Mutational analysis of a minibinder for a Methylobacterium GAF domain-containing protein

The target is a GAF domain-containing protein from Methylobacterium.

Target sequence: MDRSQVKLEEAHHRLLRVRSLDELVIVLRETARQIAGSDGIAVVLRDGAFCRYVAEDAVGPLWRGQRFPLEACISGWAMLNRQPAVVPDIERDPRVPAWAYKAASMRSLVMVPIGAPVPVAALGSYWCTFVEPDPDTVQRLQALADMATAALTRLHFAVA

Starting binder sequence: MVEYFKERGLSVEEMVRAHRRIRRSIFELLARDTGVDEEQREEHERQVEEEVAFLRREWEAAQ

Co-folded model of the target and the binder:
Amino acid sequence: MDRSQVKLEEAHHRLLRVRSLDELVIVLRETARQIAGSDGIAVVLRDGAFCRYVAEDAVGPLWRGQRFPLEACISGWAMLNRQPAVVPDIERDPRVPAWAYKAASMRSLVMVPIGAPVPVAALGSYWCTFVEPDPDTVQRLQALADMATAALTRLHFAVA
Amino acid sequence: MVEYFKERGLSVEEMVRAHRRIRRSIFELLARDTGVDEEQREEHERQVEEEVAFLRREWEAAQ
């Protein structure tokens, strides 16, 4: 039995039923780490010219409550470029300010944008080792982001 | 988003309103948690208008 796939199905079911942005963020915080099989996840919202880290579930503290300029963080890159970022080695990727991730002991990450064609949020997944996230992991994270995008649209368009 | 609204026979104005509601929902969540100063509110509004303009262009480009 694939625990990541079971958790993705749980997240899908819950996202169909969320009634607010708060509930959507909670579903992501509670499900995304097992979906990715990772050491941490963070939920990021677009905050003007900044990324605001609003939720996390990780082996140790990340950046909850903090904000970073869009141009200075990988979540900003993913939202501005409207595509996922797969970073097998944080220290070798110029898009990533290595010092911030070094403090959290994270070595690799996947960042997926939420909202299309205009991303308004992002979901990040992090590993403490040099794990090249495989295509299945990226696919599950992308699927989760797509489900979150659909939930955002549904919540804010009052279709009876 | 563009595809969602076009497939349902909805208007570009309905799509724009939904986007504005999404961005307002995010802004309100952030303001509740951390507070928001005038500069942040102005930047938020500026970005929303740029996004709306982009969405309208995407709407026109879509078949």
């Amino acid at each position: 039995m694939d625990r990541s796939q079971v958790k993705l199905e749980e997240a899908h079911h819950r996202l169909l039923r969320v009634r607010s942005l708060d509930e959507l963020v909670i579903v992501l915080r509670e499900t995304a780490r097992q979906i990715a099989g990772s050491d941490g996840i963070a939920v990021v919202l677009r905050d003007g010219a900044f990324c605001r880290y609003v939720a996390e579930d990780a082996v140790g503290p990340l950046w909850r409550g903090q904000r970073f300029p869009l141009e200075a963080c990988i979540s900003g890159w993913a939202m501005l470029n409207r595509q996922p970022a797969v970073v097998p080695d944080i220290e070798r990727d110029p898009r990533v300010p290595a010092w911030a991730y070094k403090a959290a002991s994270m070595r690799s990450l996947v960042m997926v944008p939420i909202g299309a064609p205009v991303p308004v949020a992002a979901l990040g997944s992090y590993w403490c080792t040099f794990v090249e996230p495989d295509p299945d992991t990226v696919q599950r994270l992308q699927a989760l982001a797509d489900m979150a995008t659909a939930a955002l649209t549904r919540l804010h368009f009052a279709v009876a | 988003m563009v595809e969602y609204f076009k497939e349902r026979g909805l208007s570009v104005e309905e799509m724009v309103r939904a986007h504005r509601r999404i961005r307002r929902s995010i802004f309100e969540l952030l303001a509740r948690d951390t507070g928001v100063d005038e500069e942040q509110r102005e930047e938020h509004e500026r970005q929303v208008e740029e996004e709306v303009a982009f969405l309208r262009r995407e709407w026109e480009a879509a078949q």

All structures and binding outcomes described here are computed predictions, and none has been tested experimentally.

The first candidate carries Tyr4Glu, His19Phe and Asp33Glu. Judged against the starting binder, which serves as the initial baseline, its predicted hold is neither firmer nor looser. Phe19, in helix 2, adds target Val120 to the histidine's contact with target Val118, but Glu4 in helix 1 nearly loses target Thr153, and Glu33 only grazes target Val54. Gains and losses may cancel, and the baseline is kept.

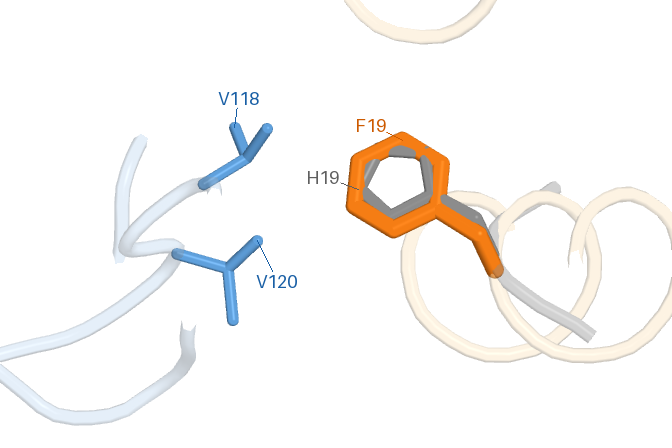
His19Phe beside target Val118 and Val120, with the old side chain gray, the new one orange and target residues blue. These views use one predicted model apiece and draw its polar contacts as dashes; the text counts only contacts that most of the models share.

Predicted binding strength for the Tyr4Gln, His19Trp, Arg21Leu and Arg23Tyr candidate is far below the baseline. The original residues touch target Thr153, Val118, His156 and Val120, respectively. The candidate cannot be placed reliably on the target, so no new contacts are available to explain the drop.

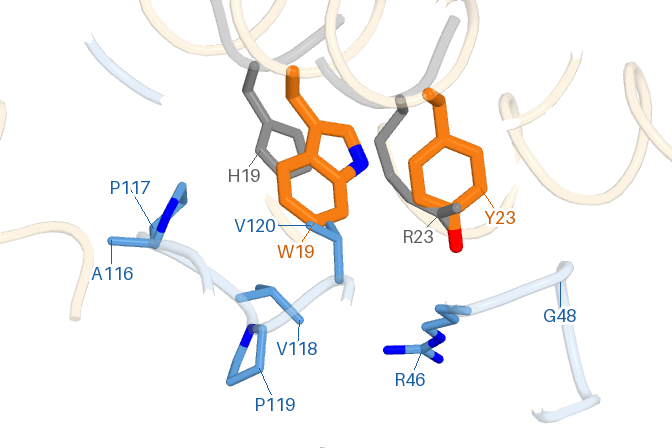
His19Trp and Arg23Tyr with target Arg46, Gly48 and Ala116 through Val120.

For Arg17Glu, His19Phe, Val48Ala and Ala62Leu, computed affinity is down. Phe19 again reaches both target valines, while the other three positions have no steady target contact before or after. Binder Leu30 loses target Leu45, and binder Glu43 and Gln47 lose contacts with target Gly48, suggesting an indirect effect on how the helices sit.

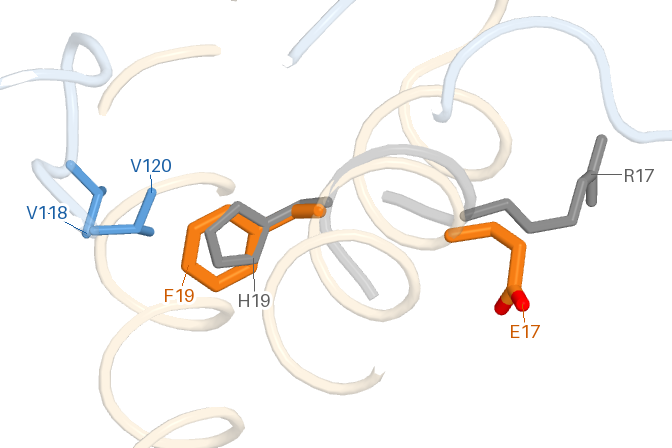
His19Phe and Arg17Glu with target Val118 and Val120.

With Arg32Phe, Gln47Lys and Phe54Met introduced, predicted affinity falls sharply. Phe32 gives up the salt bridge to target Asp22. In helix 3, Lys47 loses the glutamine's hydrogen bonds to target Arg46 and Gly48, and Met54 only brushes a patch that phenylalanine covers, formed by target Arg82, Pro117 and Val118. Any of these losses could contribute.

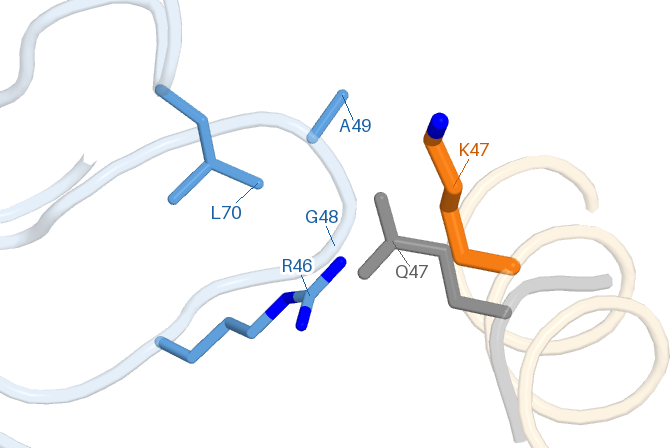
Gln47Lys with target Arg46, Gly48, Ala49 and Leu70.

The Leu29Phe, Leu30Lys and Phe54Tyr candidate has a much looser modelled hold than the baseline. Phe29 adds contact with target Val54, and Tyr54 gains a hydrogen bond to target Arg82. Lys30 forms a salt bridge with target Asp47, but loses the leucine's packing against target Leu45 and brings positive charge close to target Arg52 and Arg67. That exchange may cost more than the new contacts return.

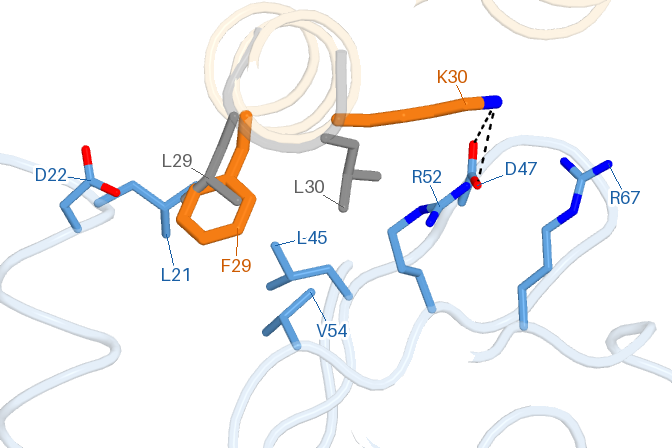
Leu30Lys and Leu29Phe with target Leu21, Asp22, Leu45, Asp47, Arg52, Val54 and Arg67.

Expected binding strength for Tyr4His, Leu10Met and Glu58Ile is about level with the baseline. Met10, in the loop after helix 1, rests on target Phe157 as leucine does. Ile58 packs more fully against target Pro117, while His4 loses target Thr153. The trade appears even, and the mutations are not retained.

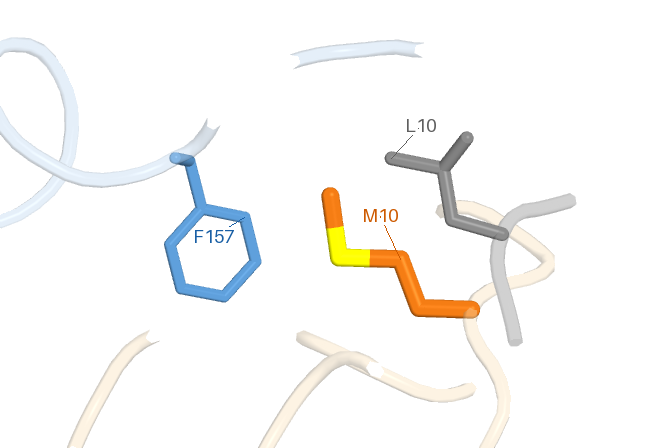
Leu10Met beside target Phe157.

Ile22Gln, Arg23Lys, Leu30Arg and Gln47Asn together bring computed affinity far down, and no dependable binding pose emerges. In the baseline, binder Ile22 lies against target Leu152 and His156, and binder Leu30 against target Leu45, Asp47 and Arg52. Making both hydrophobic residues polar is a plausible cause, though the other mutations cannot be excluded.

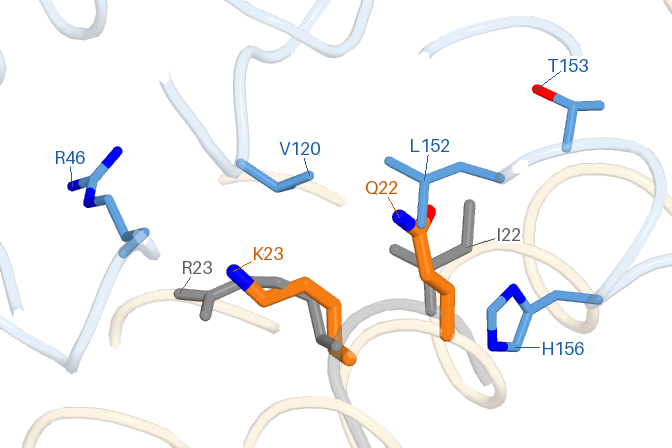
Ile22Gln and Arg23Lys, overlaid on the baseline pose, with target Arg46, Val120, Leu152, Thr153 and His156.

With Met1Tyr, Ile22Tyr and Leu29His in place, predicted affinity drops steeply, again leaving the pose uncertain. Baseline Met1 bonds to target Ala116 through the backbone, and Leu29 covers target Leu21, Asp22 and Leu45. Polar rings may fit poorly where helix 2 presents aliphatic side chains to target leucines.

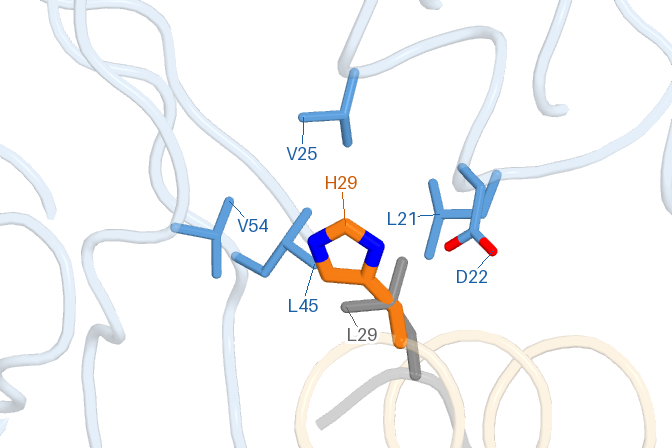
Leu29His with target Leu21, Asp22, Val25, Leu45 and Val54.

Judged against the baseline, the Leu10Arg, Arg21Gly and Thr34Ala candidate has a firmer predicted hold. Arg10 keeps the contact with target Phe157, and Ala34 largely releases target Arg52. Gly21 replaces side-chain packing on target His156 with a backbone hydrogen bond. Binder Arg8, Ala18 and Ser25 gain contacts with target Phe157, His156 and Leu21, respectively, so removing the long side chain at 21 may let helix 2 settle closer. This candidate becomes the baseline.

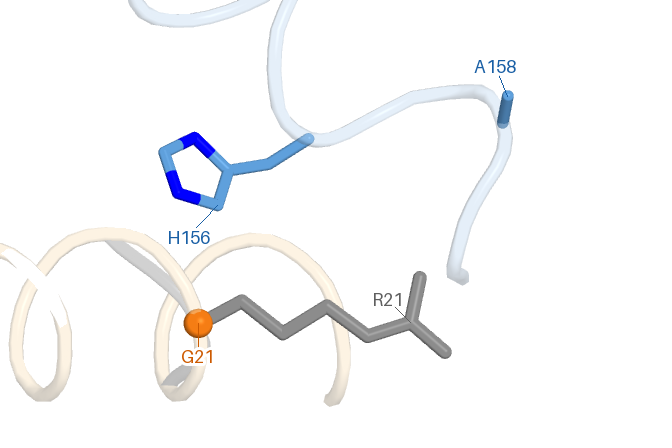
Arg21Gly with target His156 and Ala158.

Modelled binding strength for Gly21Arg, Ile22Phe and Glu51Asp is much lower than for the new baseline. Arg21 bonds to the backbone of target Val159 instead of to His156, Phe22 additionally reaches target Leu155, and Asp51 forms a salt bridge with target Arg46. However, binder Ala18 loses target His156, and binder Ser25 and Leu29 lose target Leu21. Added bulk at 21 and 22 may displace the helix.

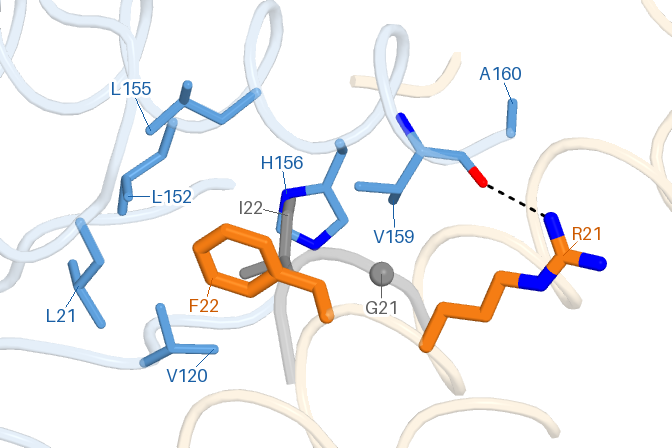
Ile22Phe and Gly21Arg with target Leu21, Val120, Leu152, Leu155, His156, Val159 and Ala160.

For Lys6Leu, Ser25Asp and Asp33Glu, computed affinity is up. Position 6 has no steady target contact either way, and Asp25 keeps the serine's packing on target Leu21 and hydrogen bond to target His156. Glu33 loses a salt bridge that aspartate makes with target Arg64 in this baseline. A carboxylate may be a stronger partner for the histidine, but the contacts do not clearly explain the gain. All three mutations are carried forward.

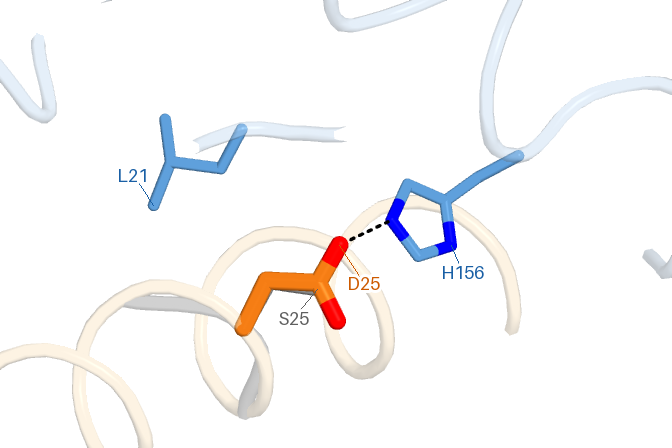
Ser25Asp with target Leu21 and His156.

With His19Tyr, Ile22Tyr, Asp25Val and Glu51Ala introduced, predicted affinity falls heavily and no reliable pose is found. Valine cannot reproduce the side-chain hydrogen bond to target His156, and positions 19 and 51 both normally touch target Val118. As with the earlier replacements of binder Ile22, the loss cannot be assigned to one mutation.

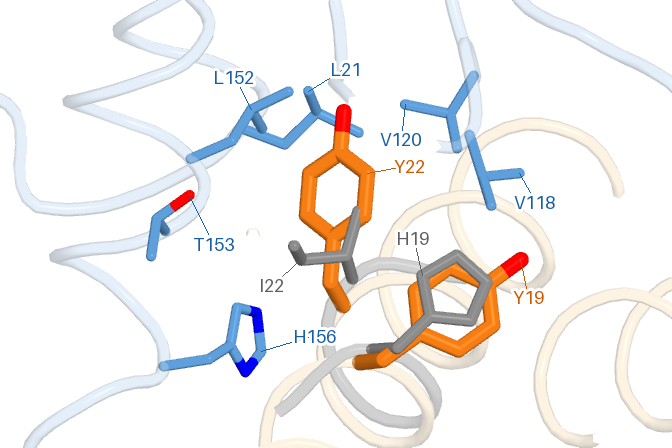
Ile22Tyr and His19Tyr, overlaid on the baseline pose, with target Leu21, Val118, Val120, Leu152, Thr153 and His156.

The Tyr4Glu, His19Phe, Gln40His and His44Phe candidate grips the target more firmly than the baseline in the prediction. Glu4 retains target Thr153 but loses Phe157, and Phe19 spans target Val118 and Val120. In helix 3, His40 hydrogen-bonds to target Asp47 and Arg67, where glutamine only grazes the arginine, and Phe44 makes a new contact with target Asp47. Binder Glu51 also gains a salt bridge to target Arg46. Since Glu4 and Phe19 appear in the first candidate without net benefit, the helix 3 pair is a likely contributor, although the background differs. All four enter the baseline.

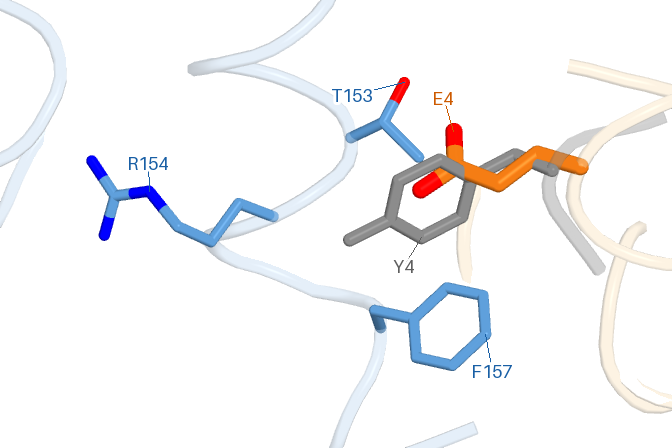
Tyr4Glu with target Thr153, Arg154 and Phe157.

Predicted binding strength for Phe19Trp, Phe44Ile and Glu51Asn is far lower than for that baseline. Trp19 touches the same two valines, but Ile44 only skims target Asp47. Asn51 loses the salt bridge to target Arg46 and most of the contact with target Val118. The weakened attachment of helix 3 may account for the decline.

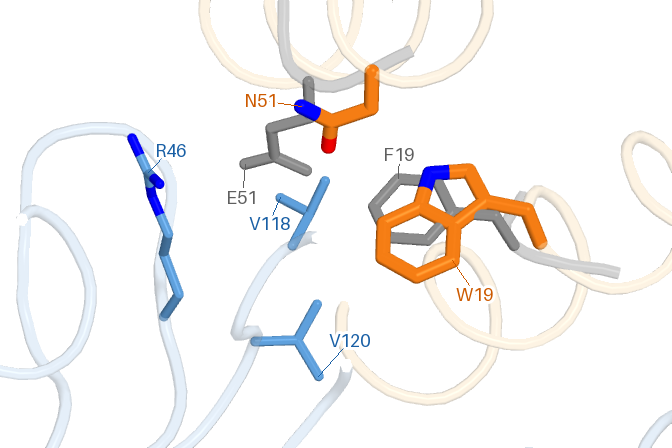
Phe19Trp and Glu51Asn with target Arg46, Val118 and Val120.

Glu14Ile, Phe44Gln and Gln47Leu bring computed affinity down. Ile14, in helix 2, loses target Ala160, while Leu47 keeps the packing on target Gly48 and Ala49. Gln44 hydrogen-bonds to target Asp47 instead of packing against it, but binder His40 loses its own bond there, and binder Arg10 releases target Phe157. The new bond apparently does not offset these losses.

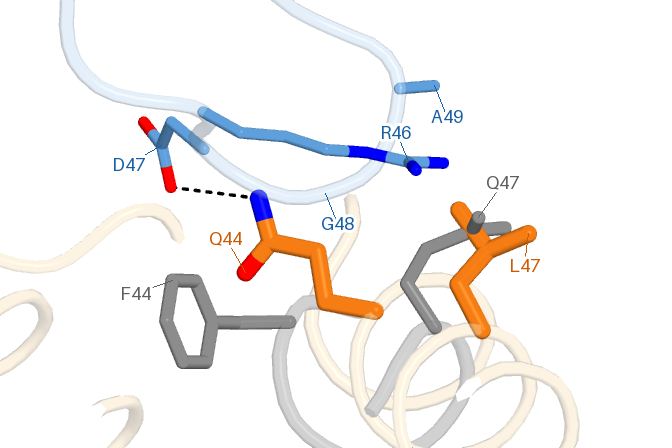
Gln47Leu and Phe44Gln with target Arg46, Asp47, Gly48 and Ala49.

With Arg10Tyr, Ala34Gln and His40Asp introduced, predicted affinity falls. Gln34 gains a hydrogen bond to the backbone of target Tyr53, and Asp40 trades the histidine's hydrogen bonds for salt bridges with target Arg52 and Arg67. Tyr10 still touches target Phe157 but loses the bond to its backbone, and binder Met1, Val2 and Arg8 lose contacts. Loosening at the binder's N-terminal end may outweigh the added charge pairs.

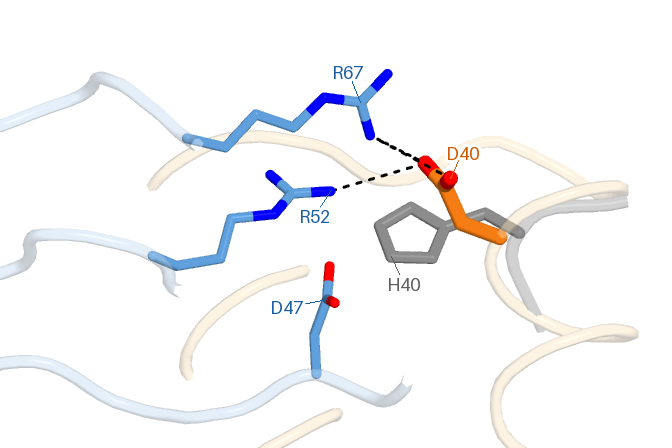
His40Asp with target Asp47, Arg52 and Arg67.

Judged against the baseline, the Met1Ala, Arg17Leu and Gln47Ser candidate has a looser modelled hold. Ala1 moves its backbone bond from target Ala116 to Pro117, and Ser47 bonds to the backbone of target Gly48 while losing Ala49. Leu17 gives up both the arginine's packing and its hydrogen bond at target Ala160, which may weaken the hold on the target's C-terminal end.

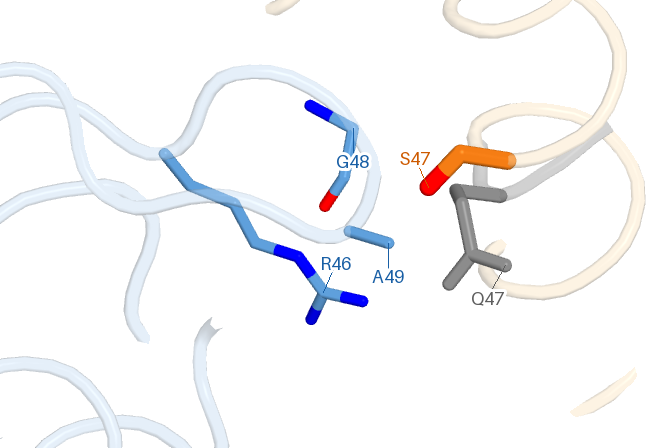
Gln47Ser with target Arg46, Gly48 and Ala49.

Expected binding strength for Glu14Val, Ala18Leu and Arg32Gln is far below the baseline. Val14 loses target Ala160, and Gln32 loses the salt bridge to target Asp22. Leu18 adds target Thr153 to its contact with His156, but binder Met1, Val2 and Phe5 lose contacts, possibly because the larger side chain crowds them away.

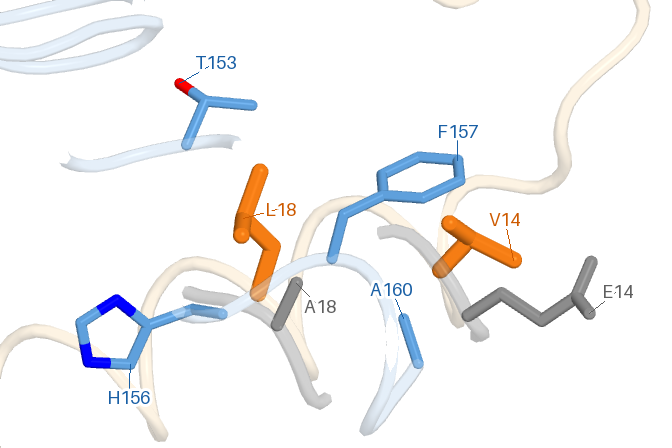
Ala18Leu and Glu14Val with target Thr153, His156, Phe157 and Ala160.

The best design overall is the baseline established by Tyr4Glu, His19Phe, Gln40His and His44Phe, which also carries Lys6Leu, Leu10Arg, Arg21Gly, Ser25Asp, Asp33Glu and Thr34Ala. Its interface is modelled with confidence, and it is predicted to bind far better than the starting binder.

Final binder sequence: MVEEFLERGRSVEEMVRAFRGIRRDIFELLAREAGVDEEHREEFERQVEEEVAFLRREWEAAQ

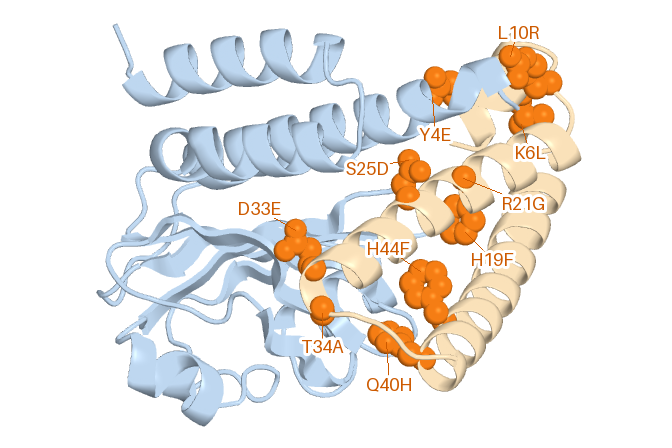
The final complex, with the target pale blue, the binder pale orange and side chains that differ from the start as orange spheres.

Because mutations always come in groups, preferences at single positions are inferences. The predictions favor an aliphatic face on helix 2, with binder Ile22 against target Leu152 and His156, Ile26 and Leu29 against target Leu21 and Leu45, and Leu30 beside target Asp47 and Arg52. Near target His156, they favor small residues at binder positions 18 and 21 and a hydrogen-bonding aspartate at 25. Binder Phe54 and Leu55 cover target Pro117 and Val118, with phenylalanine accommodated nearby at 19.

Around this core, the predictions favor binder Arg32 paired with target Asp22, Glu51 with target Arg46, His40 and Phe44 at target Asp47, and Gln47 over target Gly48 and Ala49. Binder Arg10 holds target Phe157, while Glu14 and Arg17 hold target Ala160. The changes to avoid are polar or aromatic replacements at binder positions 22 and 29, positive charge at 30, rings larger than phenylalanine at 19, and loss of Arg32, Glu51 or Phe54. Added contacts at one site are no guarantee of better predicted binding when established ones are lost elsewhere.